# What does an archaeal 6-pyruvoyl tetrahydrobiopterin synthase ask of an antibody?

Our target is an archaeal 6-pyruvoyl tetrahydrobiopterin synthase, and our binder is an antibody Fv with a heavy chain (HC) and a light chain (LC).

Target sequence: MLLSKIIYFDAAHSLINYLGKCKNVHGHTWKVEIRIVMSKFLLNLSDTFNGILLDFTEIAKIKELFDHKCLNDVININPTAENLASIICLMVTNLMWYRFEDIIPDSPCDFYTVSVKLWESKTSLVKINEHDAKSWLGTNDYKTFMTGD

Starting design: VH: DVQLQESGPSLVKPSQTLSLTCSVTGDYLYNQFWSWIRKFPGNRLEYMGYVSFFGFTAYNPSLKSRISITRDTSKNQYYLDLNSVTTEDTATYYCANRAGSYWGQGTLVTVSA VL: DIVLTQSPATLSVTPGNSVSLSCRASQSVKNLLHWYQQKSHESPRLLIKAASQLMSGIPSRFSGSGSGTDFTLSINSVETEDFGMYFCQQVYDDHRTFGGGTKLEIK

Structure prediction before any mutation:
Amino acid sequence: MLLSKIIYFDAAHSLINYLGKCKNVHGHTWKVEIRIVMSKFLLNLSDTFNGILLDFTEIAKIKELFDHKCLNDVININPTAENLASIICLMVTNLMWYRFEDIIPDSPCDFYTVSVKLWESKTSLVKINEHDAKSWLGTNDYKTFMTGD
Amino acid sequence: DVQLQESGPSLVKPSQTLSLTCSVTGDYLYNQFWSWIRKFPGNRLEYMGYVSFFGFTAYNPSLKSRISITRDTSKNQYYLDLNSVTTEDTATYYCANRAGSYWGQGTLVTVSA
Amino acid sequence: DIVLTQSPATLSVTPGNSVSLSCRASQSVKNLLHWYQQKSHESPRLLIKAASQLMSGIPSRFSGSGSGTDFTLSINSVETEDFGMYFCQQVYDDHRTFGGGTKLEIK
Repeated sequence: MLLSKIIYFDAAHSLINYLGKCKNVHGHTWKVEIRIVMSKFLLNLSDTFNGILLDFTEIAKIKELFDHKCLNDVININPTAENLASIICLMVTNLMWYRFEDIIPDSPCDFYTVSVKLWESKTSLVKINEHDAKSWLGTNDYKTFMTGD
Repeated sequence: DVQLQESGPSLVKPSQTLSLTCSVTGDYLYNQFWSWIRKFPGNRLEYMGYVSFFGFTAYNPSLKSRISITRDTSKNQYYLDLNSVTTEDTATYYCANRAGSYWGQGTLVTVSA
Repeated sequence: DIVLTQSPATLSVTPGNSVSLSCRASQSVKNLLHWYQQKSHESPRLLIKAASQLMSGIPSRFSGSGSGTDFTLSINSVETEDFGMYFCQQVYDDHRTFGGGTKLEIK
């Protein structure tokens, strides 16, 4: 089963290009689709959670970290679409772990997979899954890229 | 090696605020949900509440008007404030992760005049 | 509020014998119930999560069963290190309520 949540936030960013230029701050309405593919095991837990396997309220709170913010003040790496999408993907993966921490045995990757689609603009899309996000960022610990609470 | 250590006063006067600190080593606060639990004389456990890795809180309704759980991720510490204490708040206070797999040693807090 | 009732309040046993401890919830908590052990002067130790999942490092003489409202912690061939308090905890809602406990003591 595929579960999907779309969030929107308005945030500005300033990017440093390959020549160290481009300090212009500009804003976007960012669209993020969070996609979770549920295994047979988690579908069998549906009754345990009264049919509520994904807590969309907790996922929607991710936008509060970025909305009406300058991304350069929120994350401590160049706030490219690729970096932002990777960070959000790892956030959701971590939320899924704690959503089911009271019941999932040791191998959560056998129970669900997470991917993110992020649009910086109507025509610019980044799609990333957990494995690619970890490879891109060099770690699965997304919080090392956050500037604070 | 996740370790939790409670600190704070062992004696608090009635009507004051009980304030405790949990220092966490071996993990980051933003990686888990973190809880406060207390054990009364007579071996009764009470779950007091937790703070999420985004900083949101959930509290035991019996304490909701008096309790505050906060954190400082730069110090890797989280805190309990319990307002307007009475002698009935005398207990051993524990910090723990929400899953219950890591616990501090506990600290006895006595509320007396 | 979900109330957890543990019985008996005290259980006296000779080492080597087997025991069962009961936890009853006032409403269904599905399988979302944990069991803890607390020995004198120690912090609680999680033994079993989700009614039946034995935690790593816990001896296999411990087991859990039940769902809904009725839950059992079983200890086969009790050892002297097993004496202490045992608590159930529901994790079905954010109150995460504990039961009143069962004291396991030497007969």

Residues are numbered sequentially along each chain. Structures and outcomes alike come from a prediction model's interface scoring; no experiment has confirmed any of them.

How does the starting design sit? HC lies over target helices: F53 and F54 rest against greasy and aromatic residues, including L95 and Y98, while F56 meets K61. LC faces an acidic loop, where its R96 forms a salt bridge with target D102 and its K49 side chain hydrogen-bonds to the backbone of E101 and I104. HC R98 pairs with target E101, and LC K30 with target D47.

## The tip of HC CDR2

Problem: The first step makes one mutation, HC G55I, in CDR2. How would you characterise its effect on binding?

Solution: Predicted binding improves by a large margin, and I55 is carried forward. G55 has no steady target contact; I55 rests against target T57, E58 and K61, and its backbone hydrogen-bonds to E58. The whole pose shifts too, so the new side chain's greasy surface is probably only part of the reason.

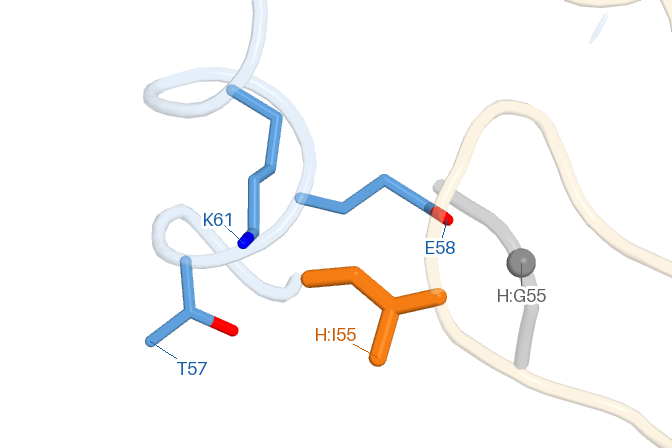
HC G55I, old side chain gray and new one orange, with target T57, E58 and K61 in blue; the old binder is laid onto the new pose. Each close-up shows one of several predicted models, with close polar atoms joined by dashes; the discussion ignores those that don't recur across predictions.

## HC CDR1 and its neighbours

Problem: Now HC Y30W in CDR1 joins HC A99S in CDR3. Good idea or bad idea for binding?

Solution: A good idea, by prediction: affinity rises plainly, and both mutations join the current lead. Y30 touches target L65, whereas W30 reaches L65, M91 and Y142. S99 keeps A99's contact with E101 and adds a hydrogen bond. A larger aromatic surface and a new hydroxyl both plausibly help, but the step cannot divide the credit.

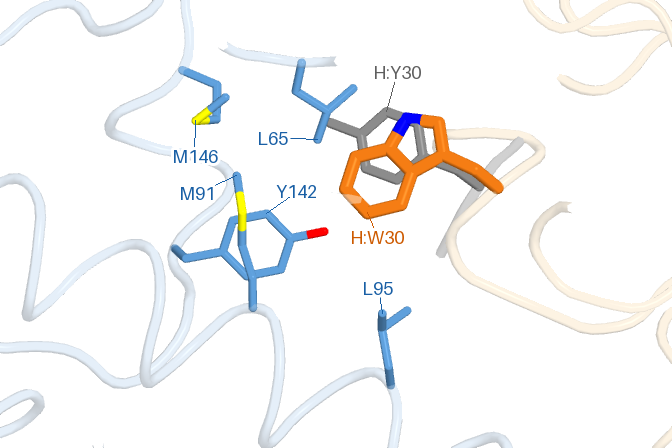
HC Y30W, with target L65, M91, L95, Y142 and M146 drawn.

Problem: HC N31L in CDR1 comes with HC I55L in CDR2. Does this variant bind more or less avidly than the current lead?

Solution: Far less avidly, the model predicts, so the lead stands. N31 hydrogen-bonds to target N94 and Y142, which leucine's side chain cannot do; that may contribute. I55 to L55 swaps one greasy side chain for another. The variant has no reliable predicted pose, so its new contacts cannot be read, nor the blame assigned.

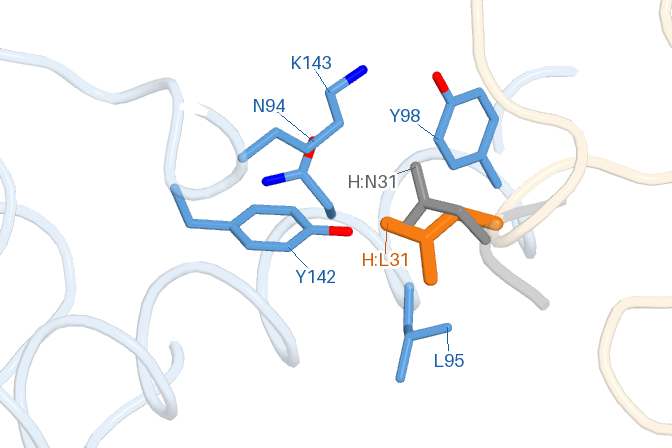
HC N31L, with target N94, L95, Y98, Y142 and K143 drawn.

## Where both chains meet the target

Problem: HC F33V in CDR1 is paired with LC R96G in CDR3. How does predicted affinity change?

Solution: It falls steeply, and neither mutation is kept. In the lead, F33 only grazes target E58 and R99, while LC R96 holds a salt bridge with D102. Glycine carries no charge to replace it, a likely part of the loss. The model finds no dependable placement for the pair, so the share due to F33V stays open.

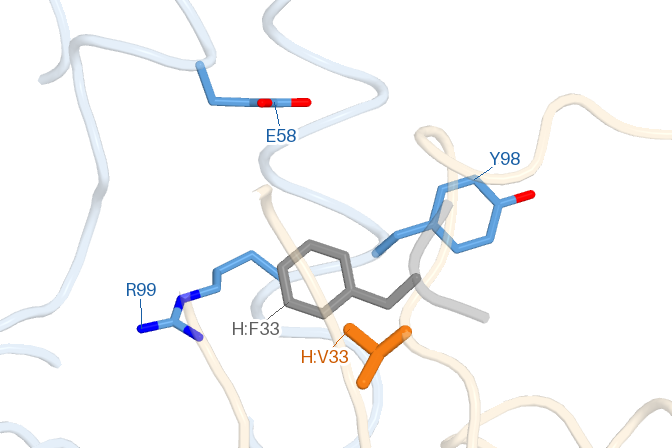
HC F33V, with target E58, Y98 and R99 drawn.

Problem: HC F53Q in CDR2 arrives with LC L32H in CDR1. What do they do to binding?

Solution: Together they enhance predicted binding, a plain gain, and both are carried forward. F53 lies against target E58, L95, Y98 and R99; Q53 keeps only L95 but adds a side-chain hydrogen bond to its backbone. H32 gives up T48, keeps I103 and hydrogen-bonds to the backbone of L45. Polar side chains reaching exposed backbone may explain the gain, though the two are not separated.

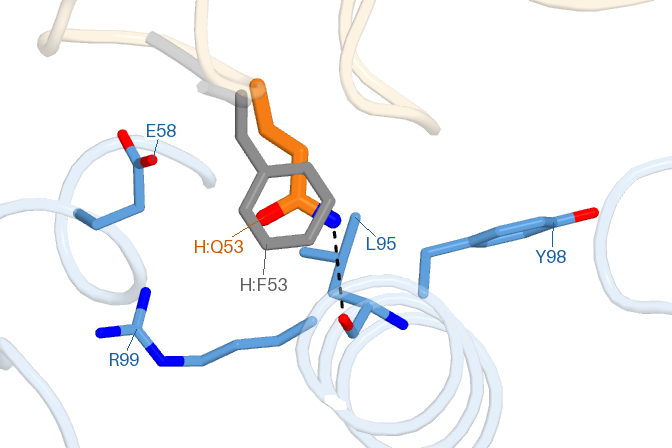
HC F53Q, with target E58, L95, Y98 and R99 drawn.

## The LC framework lysine

Problem: LC K49Y stands alone, in the framework beside CDR2. What is its effect on binding?

Solution: Predicted binding suffers badly, and K49 stays. Its side chain hydrogen-bonds to the backbone of target E101 and I104 and forms a salt bridge with D106. Tyrosine lacks the positive charge this acidic stretch seems to favor. No trustworthy pose emerges for Y49, but here the loss belongs to one mutation.

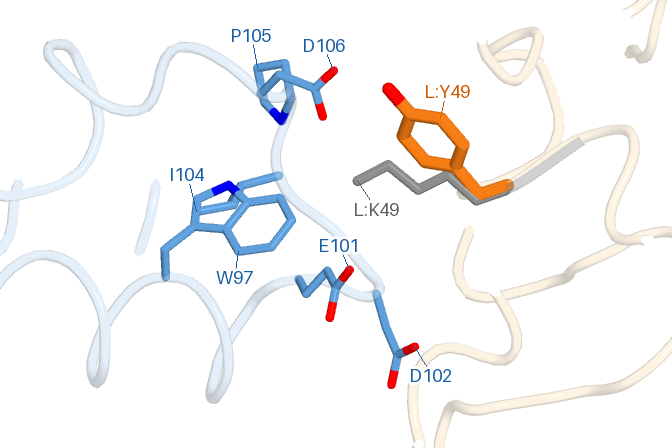
LC K49Y, laid onto the earlier design's pose, with target W97, E101, D102, I104, P105 and D106 drawn.

## HC loops over the helices

Problem: HC F33L in CDR1 is tried with HC S99T in CDR3. Good idea or bad?

Solution: A bad idea, according to the model: binding drops sharply and the lead is unchanged. F33 now rests against target Y98 and R99, and leucine would bring no aromatic ring to them. S99 hydrogen-bonds to E101; threonine still has a hydroxyl, so its part is harder to explain. The predicted pose is too uncertain to settle it.

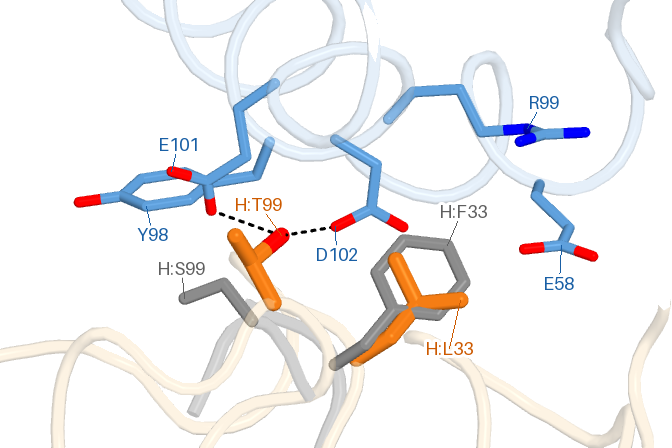
HC S99T and HC F33L, with target E58, Y98, R99, E101 and D102 drawn.

Problem: HC Y28Q in CDR1 is joined by HC F54E in CDR2. More avid than the current lead, or less?

Solution: Much less avid, by prediction, and both are dropped. Y28 touches target K143 and M146 and hydrogen-bonds to the backbone of T147. F54 covers E58, K61 and I62. Glutamate would put a negative charge near E58, a plausible cost, though K61 is close as well. With no settled pose, the two effects stay tangled.

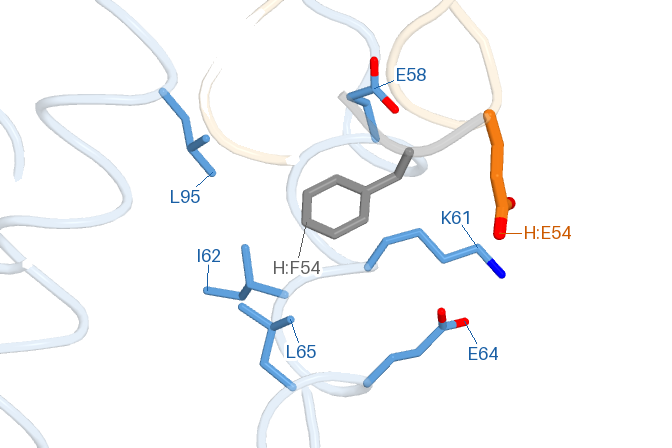
HC F54E, laid onto the earlier design's pose, with target E58, K61, I62, E64, L65 and L95 drawn.

Problem: HC W30Y and HC I55G return two positions to their starting residues. How does predicted affinity respond?

Solution: It falls heavily, so W30 and I55 remain. W30 spans target L65, M91 and Y142; I55 lies against T57, E58 and K61. Both replacements are smaller, and lost contact surface is the likely reason. The model gives no firm pose and the step cannot weigh one against the other, but G55I alone was a large predicted gain.

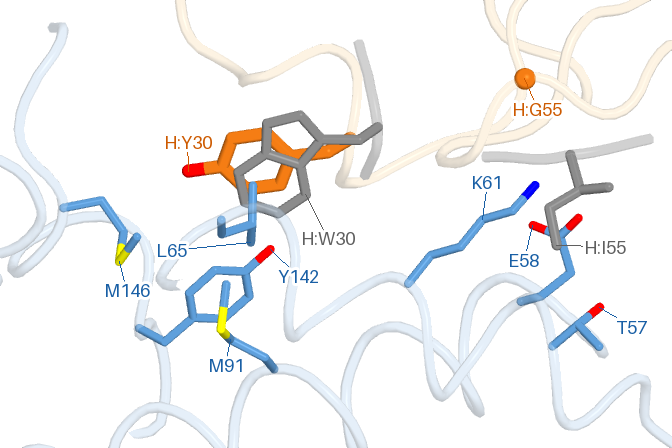
HC W30Y and HC I55G, with target T57, E58, K61, L65, M91, Y142 and M146 drawn.

## Polar contacts on both chains

Problem: HC S52P in CDR2 is combined with LC H34Y in CDR1. What does the pair do?

Solution: It severely impairs predicted binding, and the lead holds. S52 hydrogen-bonds to target E58, and proline has no hydroxyl with which to do so. LC H34 hydrogen-bonds to D102 and rests against it; tyrosine could in principle hydrogen-bond too. No clear pose shows whether it does, so the fault cannot be placed.

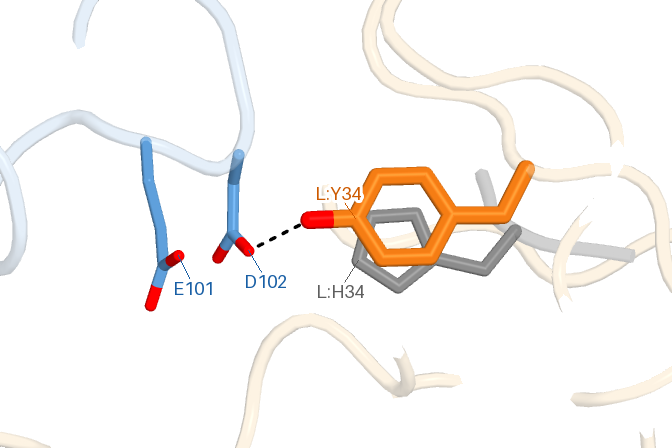
LC H34Y, with target E101 and D102 drawn.

Problem: HC S101T and LC R96I sit in the two CDR3 loops. How do they affect binding?

Solution: Predicted binding suffers greatly, and neither is kept. S101 has only slight contact with target E101, but LC R96 forms the salt bridge with D102. Isoleucine is uncharged and cannot restore it, the likelier source of trouble. That is still an inference, because the mutations came together and the pose is unreliable.

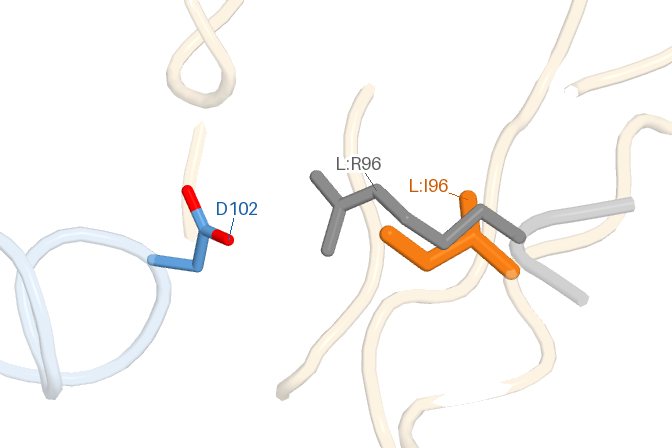
LC R96I, with target D102 drawn.

## The HC aromatics and CDR3

Problem: HC F54L and HC F56P both fall in CDR2. Good idea or bad?

Solution: Bad, in the model's view: binding drops a long way, and both phenylalanines stay. This time the pose is readable. F54 contacts target E58, K61 and I62, but L54 touches only L95, and the backbone hydrogen bond to E58 is gone. F56 lies against D55 and E58; P56 just brushes D55. Smaller side chains probably cover less, though Y28 also loses M146 and T147.

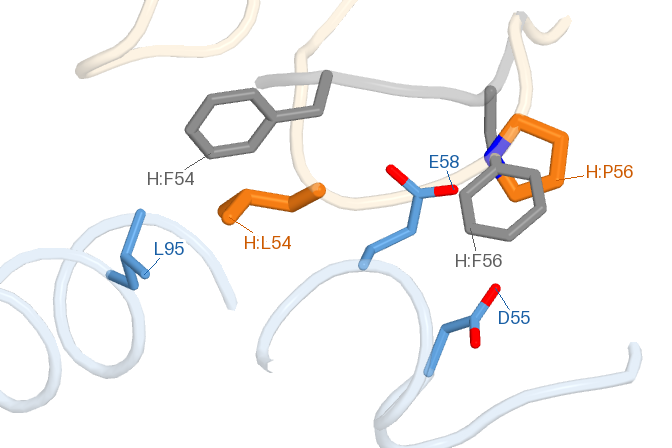
HC F54L and HC F56P, with target D55, E58 and L95 drawn; the old binder is laid onto the new pose.

Problem: HC R98I is a lone mutation in CDR3. Does it bind more or less avidly than the current lead?

Solution: Far less avidly, by prediction, so R98 stays. Its side chain hydrogen-bonds to the backbone of target R99, and isoleucine's cannot. One lost hydrogen bond may not account for so large a fall, and without a confident pose the contacts explain no more.

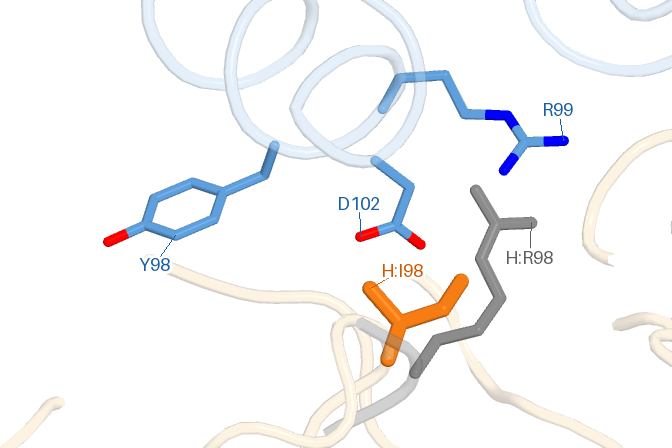
HC R98I, with target Y98, R99 and D102 drawn.

Problem: HC N31V in CDR1 meets HC S52T in CDR2. Which way does predicted affinity move?

Solution: Sharply down, and the lead is retained. V31 still rests against target Y98 but loses the hydrogen bonds to N94 and Y142, as expected of a nonpolar side chain. T52 loses the hydrogen bond to E58 despite keeping a hydroxyl, which chemistry alone does not explain. The two losses come together.

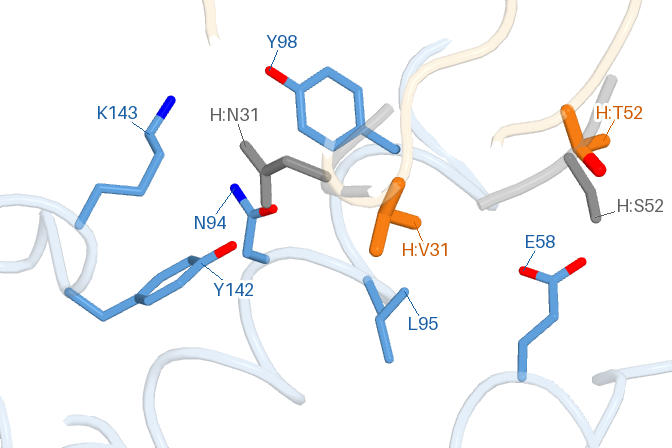
HC N31V and HC S52T, with target E58, N94, L95, Y98, Y142 and K143 drawn.

## LC CDR1

Problem: LC K30D reverses a charge in CDR1. What does it do to binding?

Solution: It strongly impairs predicted binding, and K30 stays. K30 hydrogen-bonds to the backbone of target N44. D30 finds the backbone of T48 instead but lies near D47, so repulsion between like charges is the probable reason.

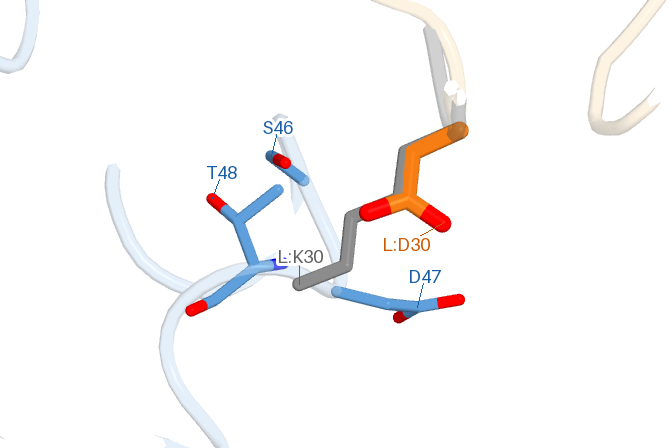
LC K30D, with target S46, D47 and T48 drawn; the old binder is laid onto the new pose.

## HC CDR2 and CDR3 together

Problem: HC I55R in CDR2 accompanies HC R98Q in CDR3. How would you characterise the effect?

Solution: Predicted binding suffers severely, and neither is kept. I55 rests against target T57, E58 and K61; arginine would bring positive charge near K61, a possible cost, though E58 is also there. Q98 loses R98's charge but could still hydrogen-bond. No dependable pose separates the two.

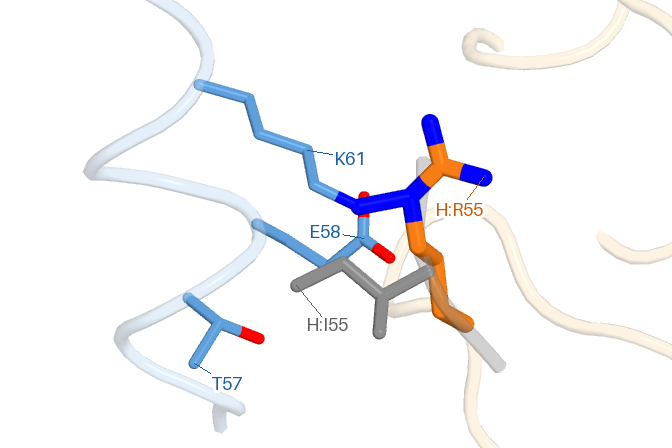
HC I55R, with target T57, E58 and K61 drawn.

## What this target wants from a binder

The best design overall carries HC G55I, Y30W, A99S and F53Q with LC L32H, and is predicted to be far better than the start.

Final design: VH: DVQLQESGPSLVKPSQTLSLTCSVTGDYLWNQFWSWIRKFPGNRLEYMGYVSQFIFTAYNPSLKSRISITRDTSKNQYYLDLNSVTTEDTATYYCANRSGSYWGQGTLVTVSA VL: DIVLTQSPATLSVTPGNSVSLSCRASQSVKNHLHWYQQKSHESPRLLIKAASQLMSGIPSRFSGSGSGTDFTLSINSVETEDFGMYFCQQVYDDHRTFGGGTKLEIK

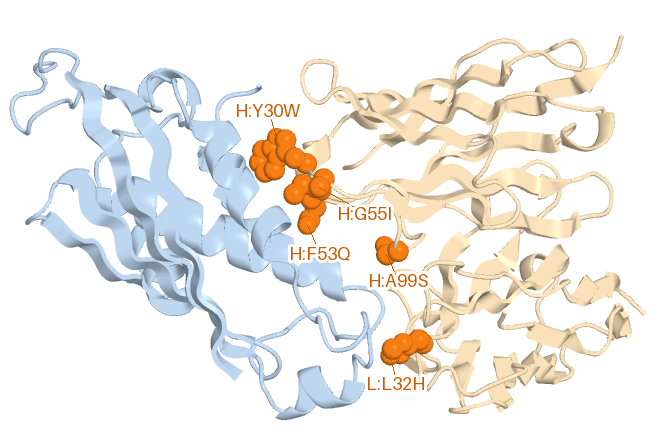
The whole final complex, target pale blue and binder pale orange, with side chains that differ from the start as orange spheres.

What do the predictions favor? Over the target helices, they favor isoleucine at HC 55, the clearest gain; leucine, glycine and arginine there all fail, though always with a partner mutation. They favor broad aromatics at HC 30, 33, 54 and 56, and polar side chains at HC 31, 52 and 53, again mostly on paired evidence.

Against the acidic loop, they favor positive charge. LC K49 is supported by a single mutation, LC R96 by two paired ones. HC R98 is also best left alone, though its contacts only partly say why. Near D47, LC 30 should not be negative.

What to avoid, then? Removing charge beside the target's acids, adding negative charge near D47, and trimming the side chains that cover the helices.